Student: The target is cob(I)yrinic acid a,c-diamide adenosyltransferase, and the binder is an antibody Fv, numbered sequentially along each chain.

Target: MIILYTGDGKGKTTAALGAAIRALGYGERVIIIQFLKSWKTGETLFLEELKKKNKNIEYYHFGSKEFITKKQNIKEARRTSKNVRLINKGDKEKAEKALELFIKKTRQTKQTRKEQQKPFLIVLDEINLTIHFKLLNKRSVLKAIKQASKQGINIILTGRYAPKEFYEIADLITEMKSKKHPFDKGILAKKGIDF

Starting design: VH: EVQLVESGGGLVQPGGSLRLSCAASGFTFRSYVMTWVRQAPGKGLEWIGYIIPKVGLTYYASWAKSRSTISRDTSKNTVYLQMGSLRAEDMAVYYCAREVAKDGSYIDAWGQGTTVTVSS VL: AIRMTQSPSSFSASTGDRVTITCQASESIDDELSWYQQKPGKAPKLLIYYADKLQSGVPSRFSGSGSGTDFTLTISSLQPEDFATYYCAQNDSSSYQDTVFGGGTKVEIK

Predicted starting complex, target first:
């Protein structure tokens, strides 16, 4: 099953983590691969502790400690964040390594004994932006997702600016729309809610 | 056999509106992106916008956004284009097109078009 | 949005000529470029997708090449039915969600 969480509203990553918690509650194997972001949040602190105690979860992050964006968006991004920079070659290399890890985790080999079952759920957090920023080749990503889904692996795709092709391959689509936001009234990001 | 049949063209007055339909057949309507493109007399192709029929998501060219609405009726396999505040430069043949968006995007089928004439 | 510059805008050619039409994108679109043929009074017809993939039913004398920003449509031996207008189009939904057509190239009989 392929699940798409997209839109310009809050809740995309949170919904994916909620689905992961549910799968873990049933004893299923879950892998979380986070693209683009590497800064500490409430959820990353929790996941780092959880993976020490729960053998069913793997958590990987391949990102920047800074908010990355394109040249045309840099001024607006700096109005809302102190740690902003332009996309660079290192960001592409990190995204490519994350995709390679995804492909590796979905492959079935003779070395995958009974103890190394295929994952039940893989969360590809912020993968939509890796395509939007042209850090990953769209067709390579689509091929990898389709191959994993053919093997019975459930996949969650998150982020703004989902490519048209993700809407076509997804079995479930949730679009989070911003209706009212504290920032529109000058209220800044709140620890424990927004990060 | 893939078929796209546009209708609703004709003569309109400046400041008026157009309302076009595109009836689709011969394929799974929900599995494709549906696109509107126009061509003024003697001019090139100009993209207007698309709709993803599965979810109703639309996207428009910047020049079209303020005065255009693309919609669909999945029970009738039909896409609609409504455009207001028409001017002489909106005189064109309006094409409905099918867009593949599986492993990348491209238009693979076109309707015959419907002509909109804007007169004073 | 991405700009597509197509050249030449028109030219005259004879049956049997090798014809080359170019399309340049203002920024990289990888291989997400398609080529269309349009005859007078008719709808466009897909020739090439993904820069170099021939659509089913299109004669093998048509070929596409290029990636990134520079793309070429080649007709190896022009036939009478090939006198038409040709358009490139960019459909890179990952960057801008727009479809952008080139200005067109009219191939006329000499």
């Amino acid at each position: 099953m392929i699940i798409l969480y997209t839109g310009d509203g809050k809740g995309k990553t949170t919904a994916a983590l909620g689905a992961a918690i549910r799968a873990l509650g049933y004893g299923e194997r879950v892998i979380i691969i986070q693209f683009l972001k590497s800064w500490k949040t409430g959820e990353t602190l929790f996941l780092e502790e959880l993976k020490k105690k729960n053998k069913n979860i793997e958590y990987y992050h391949f990102g920047s400690k800074e908010f990355i964006t394109k040249k045309q968006n840099i001024k607006e991004a700096r109005r809302t964040s102190k740690n902003v920079r332009l996309i660079n070659k290192g960001d592409k290399e990190k995204a490519e390594k994350a995709l390679e890890l995804f492909i590796k985790k979905t492959r079935q080999t003779k070395q995958t004994r009974k103890e190394q079952q295929k994952p039940f759920l893989i969360v590809l957090d912020e993968i939509n932006l890796t395509i939007h920023f042209k850090l990953l080749n769209k067709r390579s990503v689509l091929k990898a997702i389709k191959q994993a889904s053919k093997q019975g692996i459930n996949i969650i795709l998150t982020g703004r600016y989902a490519p048209k092709e993700f809407y076509e391959i997804a079995d479930l689509i949730t679009e989070m729309k911003s209706k009212k936001h504290p920032f529109d009234k000058g209220i800044l990001a709140k620890k424990g809610i927004d990060f | 056999e893939v078929q796209l049949v546009e209708s609703g063209g004709g003569l309109v007055q400046p400041g008026g509106s157009l309302r076009l339909s595109c009836a689709a057949s011969g394929f799974t309507f929900r599995s494709y992106v549906m696109t509107w493109v126009r061509q003024a007399p003697g001019k090139g192709l100009e993209w207007i916008g698309y709709i993803i029929p599965k979810v109703g998501l639309t996207y428009y060219a910047s020049w079209a956004k303020s005065r255009s609405t693309i919609s669909r009726d999945t029970s009738k396999n039909t896409v609609y284009l409504q455009m207001g505040s028409l001017r002489a430069e909106d005189m064109a043949v309006y094409y409905c097109a099918r867009e593949v968006a599986k492993d990348g995007s491209y238009i693979d089928a076109w309707g015959q078009g419907t002509t909109v004439t804007v007169s004073s | 949005a991405i700009r597509m510059t197509q050249s030449p805008s028109s030219f005259s050619a004879s049956t049997g000529d090798r014809v080359t039409i170019t399309c340049q994108a203002s920024e990289s679109i990888d291989d997400e470029l398609s080529w269309y043929q349009q005859k007078p009074g008719k709808a466009p017809k897909l020739l090439i997708y993904y820069a170099d993939k021939l659509q089913s039913g299109v004669p093998s004398r048509f070929s596409g090449s290029g990636s990134g920003t520079d793309f070429t449509l080649t007709i190896s031996s022009l036939q009478p039915e090939d006198f038409a207008t040709y358009y490139c189009a960019q459909n890179d939904s990952s960057s801008y969600q727009d479809t952008v057509f080139g200005g067109g190239t009219k191939v006329e009989i000499k």

How does the antibody sit?

Tutor: All structures and outcomes here are computed predictions, with no binding measured. Heavy-chain V33, Y50 and I52 surround the target's helical K164, which forms a salt bridge with heavy-chain E99. CDR-H2 covers target Y167, and CDR-H3 reaches target E165, R139 and K146. Light-chain acids pair with target K134, K138 and R139.

Student: What happens with heavy-chain Y50->I and D103->Y, plus light-chain S93->N?

Tutor: The modelled interface deteriorates sharply. Originally, heavy-chain Y50 rests against target K164, heavy-chain D103 pairs with target K146, and light-chain S93 hydrogen-bonds to target K138 and E165. The variant has no reliable placement, and losing the aromatic ring, the acid or the hydroxyl could be responsible.

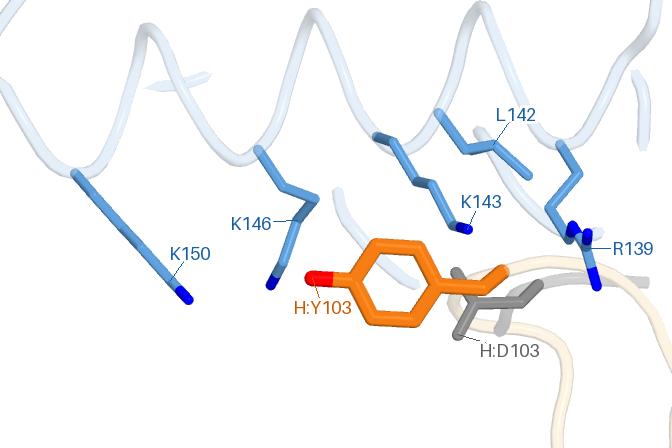
Heavy-chain D103->Y near target R139 and K146, with the old side chain gray, the new one orange and target residues blue. The close-ups each come from a single predicted structure, whose polar contacts are dashed; some don't hold up in repeat predictions, and the text doesn't count them.

Student: And heavy-chain E99->Q alone?

Tutor: It is predicted to diminish binding greatly, leaving the docking uncertain. Glutamine keeps roughly glutamate's shape but lacks its charge, so this CDR-H3 position's salt bridge to target K164 appears to be an anchor.

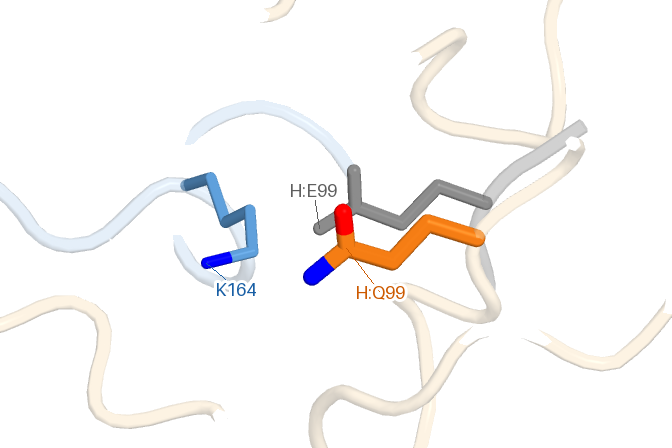
Heavy-chain E99->Q beside target K164.

Student: What about heavy-chain K102->F with light-chain N91->S and S94->D?

Tutor: That variant scores far below the reference, still the starting design. Heavy-chain K102 and light-chain N91 only graze the target, while light-chain S94 lies against target I131 and hydrogen-bonds through its backbone to target H132. An acid may be unwelcome beside isoleucine, but no dependable structure emerges to show it.

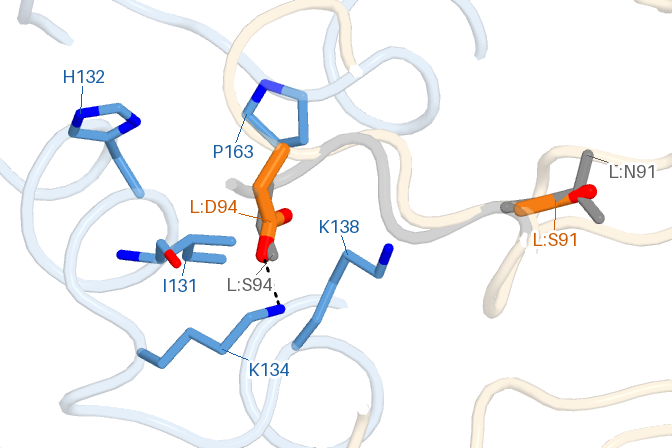
Light-chain S94->D and N91->S near target I131, H132 and P163.

Student: Suppose we combine heavy-chain D103->Q and G104->R with light-chain I29->D?

Tutor: The combination is predicted to be very harmful, with no settled binding position. Heavy-chain 103 loses the charge that pairs with target K146, and arginine replaces a glycine close to target K138 and R139, so crowding and repulsion are plausible. Light-chain I29 only brushes target K134, though its replacement may also matter.

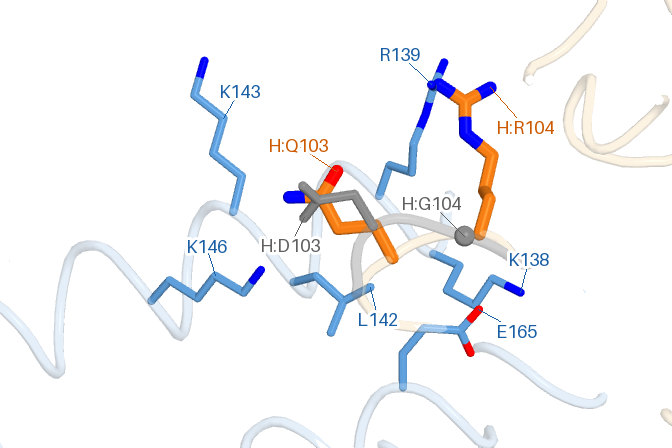
Heavy-chain D103->Q and G104->R, overlaid on the earlier pose, near target K138, R139 and K146.

Student: How does light-chain S94->G fare?

Tutor: It is predicted to be harmless, scoring about level with the reference, which stays. This CDR-L3 position mostly lets go of target I131 and H132. Perhaps in compensation, light-chain S95 gains a backbone hydrogen bond with H132 and touches target K70, while heavy-chain K102 meets target E168.

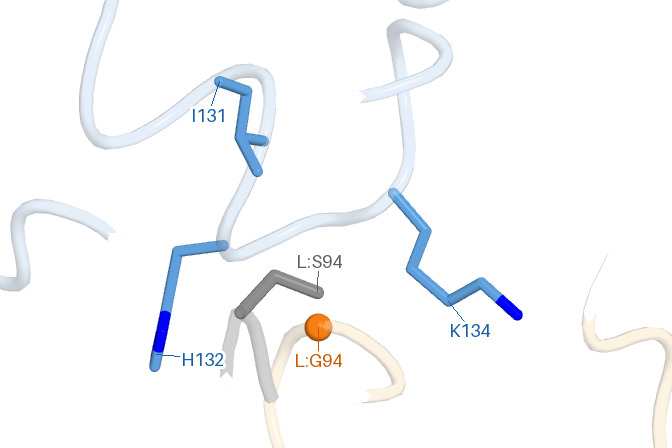
Light-chain S94->G beside target I131, H132 and K134.

Student: And heavy-chain D103->E with light-chain D92->S?

Tutor: The modelled interface improves, making this the new reference. The longer heavy-chain acid keeps the bridge to target K146, and its backbone now hydrogen-bonds to target R139. Light-chain 92 trades its bridge to target K134 for a backbone hydrogen bond to target K138 and a hydrogen bond to target K164.

Light-chain N91 also bonds to K164 and heavy-chain V33 reaches target E168, although light-chain S94 leaves target I131. The richer polar network may explain the gain, but neither change can claim it alone.

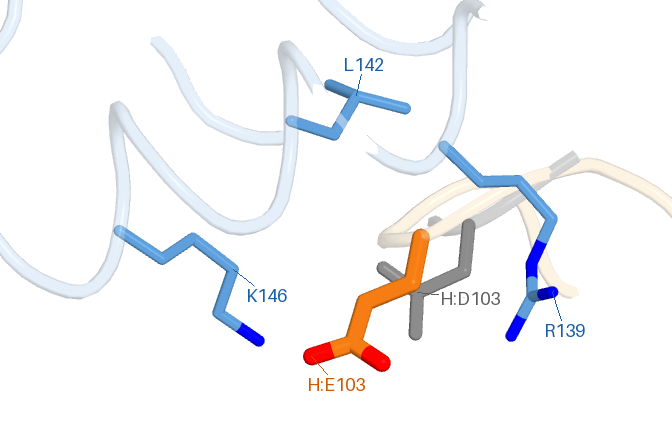
Heavy-chain D103->E near target R139, L142 and K146.

Student: From there, what do heavy-chain E103->D and light-chain N91->K do?

Tutor: They are predicted to diminish binding severely, and no trustworthy complex forms. Heavy-chain E103 holds target R139 and K146 in the reference, but aspartate serves there in the starting design. Suspicion therefore leans toward the lysine, which replaces a hydrogen-bond partner of target K164 with a like charge.

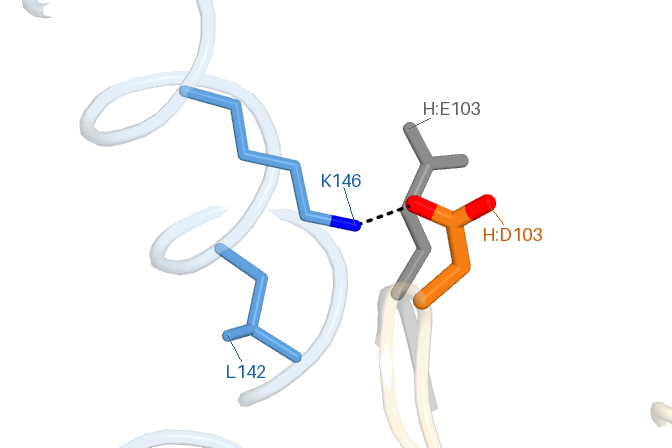
Heavy-chain E103->D near target L142 and K146.

Student: What about heavy-chain S31->Y, I52->R and S105->M?

Tutor: Together they score far below the reference, with the antibody's position unresolved. In the reference's heavy chain, S31 skims target E168, I52 nestles against target K164 and Y167, and S105 hydrogen-bonds to target E165. Arginine could repel K164, and methionine lacks serine's hydroxyl, but the effects cannot be separated.

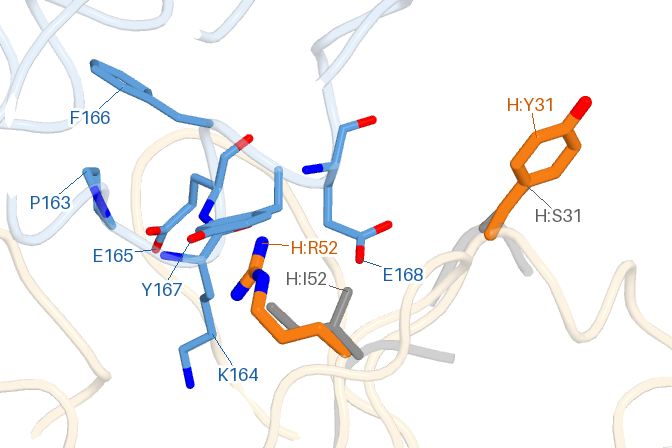
Heavy-chain I52->R and S31->Y, overlaid on the earlier pose, near target K164, Y167 and E168.

Student: And heavy-chain Y50->F by itself?

Tutor: It is predicted to be harmful. The CDR-H2 ring still lies against target K164, but the antibody shifts. Heavy-chain V33 leaves target E168, and hydrogen bonds from heavy-chain E103 to target R139 and heavy-chain S105 to target E165 disappear. New ones, from heavy-chain G104 to E165 and light-chain S94 to target H132, apparently fall short. The tyrosine hydroxyl may help set the orientation.

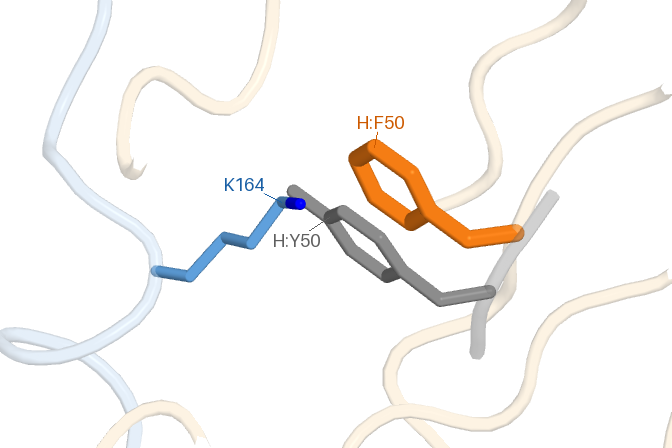
Heavy-chain Y50->F beside target K164.

Student: What comes of heavy-chain V100->E with light-chain D30->W and Y50->W?

Tutor: This variant is predicted to boost binding and becomes the reference. Light-chain 30, in CDR-L1, exchanges a hydrogen bond to target N137 for packing across the target's loop residues K134, L136 and N137. Light-chain 50 stays against target R139, and tryptophan's broad ring generally suits arginine. Heavy-chain 100 has no lasting contact before or after.

Elsewhere, light-chain E27 bridges to target K134, heavy-chain A101 meets target E168, and heavy-chain K102 meets target I169. Broader packing may help, though the credit belongs to the set.

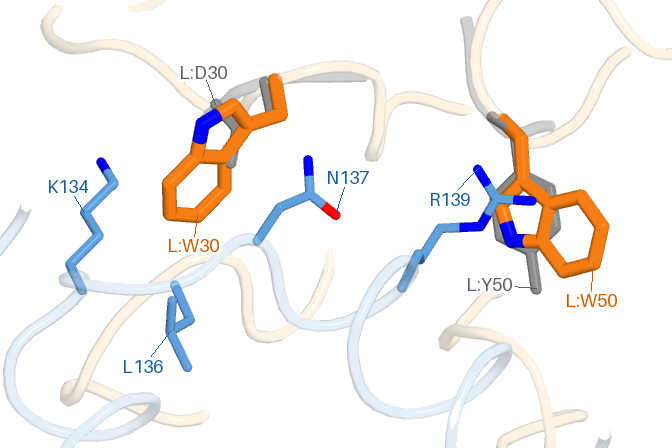
Light-chain D30->W and Y50->W near target K134, L136, N137 and R139.

Student: How about heavy-chain S105->G with light-chain S94->T?

Tutor: The modelled interface deteriorates greatly. Glycine holds target E165 through its backbone, with no hydroxyl to offer. Threonine settles against target I131 and H132, where serine only grazes target K134. Meanwhile, heavy-chain E103 loses its backbone bond to target R139, and light-chain S95 leaves H132. These modest differences do not fully explain so large a drop.

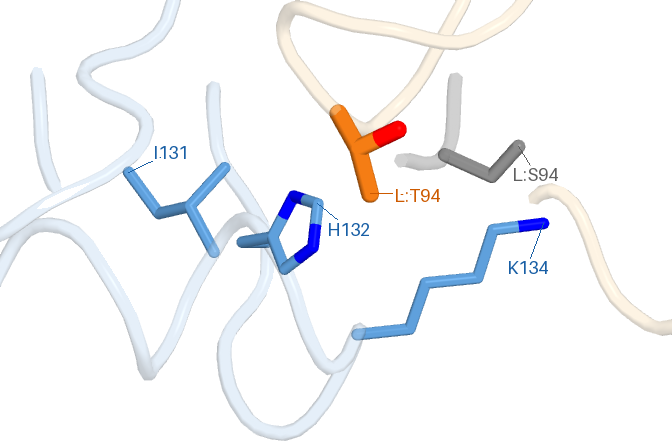
Light-chain S94->T beside target I131, H132 and K134.

Student: And light-chain S95->G?

Tutor: It scores above the reference and replaces it. Serine rests against target H132, whereas glycine makes a backbone-to-backbone hydrogen bond with target I131. Neighbouring light-chain S94 now lies against target K134 and hydrogen-bonds to the backbone of target L136 and K138.

Glycine's flexibility probably lets CDR-L3 fit more closely. That seems to outweigh light-chain W30 leaving L136 and light-chain E32 losing its bridge to K138.

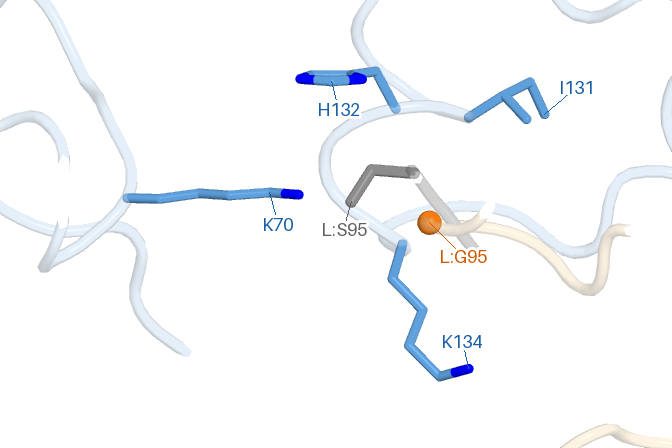
Light-chain S95->G near target I131, H132 and K134.

Student: What do heavy-chain V55->Y and L57->W do?

Tutor: They are predicted to be strongly harmful. Both original CDR-H2 side chains sit against target Y167, and with the larger rings no convincing arrangement is found. There may be too little room for one or both.

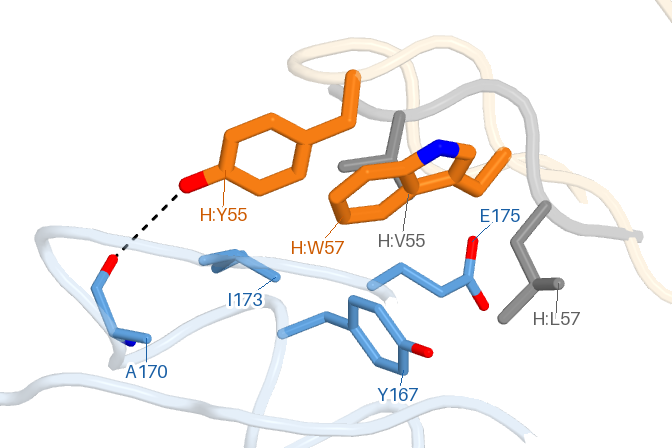
Heavy-chain V55->Y and L57->W near target Y167, A170 and I173.

Student: And heavy-chain K102->M with S105->D?

Tutor: The pair scores far below the reference, and its docking is unclear. Heavy-chain K102 lies against target E168 and I169, while heavy-chain S105 hydrogen-bonds to target E165. Removing a positive charge and adding a negative one beside these glutamates plausibly causes repulsion.

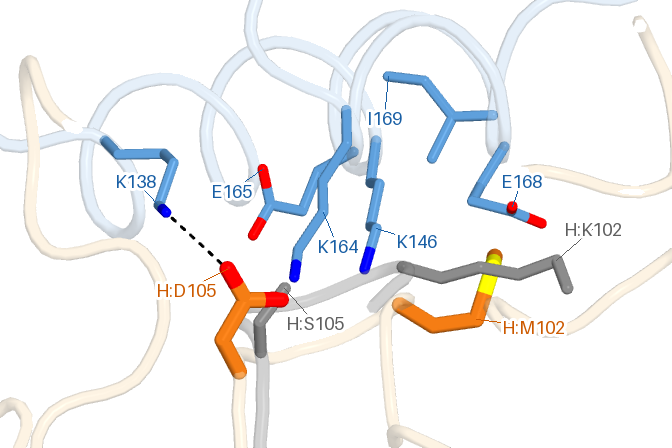
Heavy-chain K102->M and S105->D near target E165, E168 and I169.

Student: Which design is best overall?

Tutor: The one carrying heavy-chain V100->E and D103->E with light-chain D30->W, Y50->W, D92->S and S95->G. It scores far above the start, with a confidently predicted interface.

Its sequence: VH: EVQLVESGGGLVQPGGSLRLSCAASGFTFRSYVMTWVRQAPGKGLEWIGYIIPKVGLTYYASWAKSRSTISRDTSKNTVYLQMGSLRAEDMAVYYCAREEAKEGSYIDAWGQGTTVTVSS VL: AIRMTQSPSSFSASTGDRVTITCQASESIWDELSWYQQKPGKAPKLLIYWADKLQSGVPSRFSGSGSGTDFTLTISSLQPEDFATYYCAQNSSSGYQDTVFGGGTKVEIK

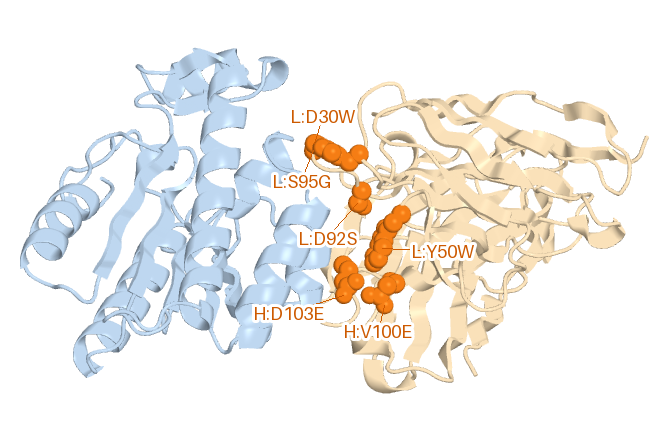
The whole final complex, with the target pale blue, the binder pale orange and side chains differing from the start as orange spheres.

Student: So what does this target want from a binder?

Tutor: The predictions favor enclosing target K164 with an acid at heavy-chain 99 and tyrosine at heavy-chain 50, each supported by a single change. Neutral polar residues at light-chain 91 and 92 complete that pocket. Along the target's 131 to 138 stretch, they favor glycine at light-chain 95, which appears to allow backbone hydrogen bonds.

From grouped changes, they more tentatively favor glutamate at heavy-chain 103 for target K146, and tryptophans at light-chain 30 and 50 for target K134 and R139. They also lean toward keeping aliphatic residues at heavy-chain 52, 55 and 57 around target Y167, serine at heavy-chain 105 for target E165, and lysine at heavy-chain 102 beside target E168.

They disfavor neutralizing heavy-chain E99 or removing heavy-chain Y50's hydroxyl and, less certainly, placing positive charge near target K164 or R139, an acid against target E165, or bulky rings around target Y167.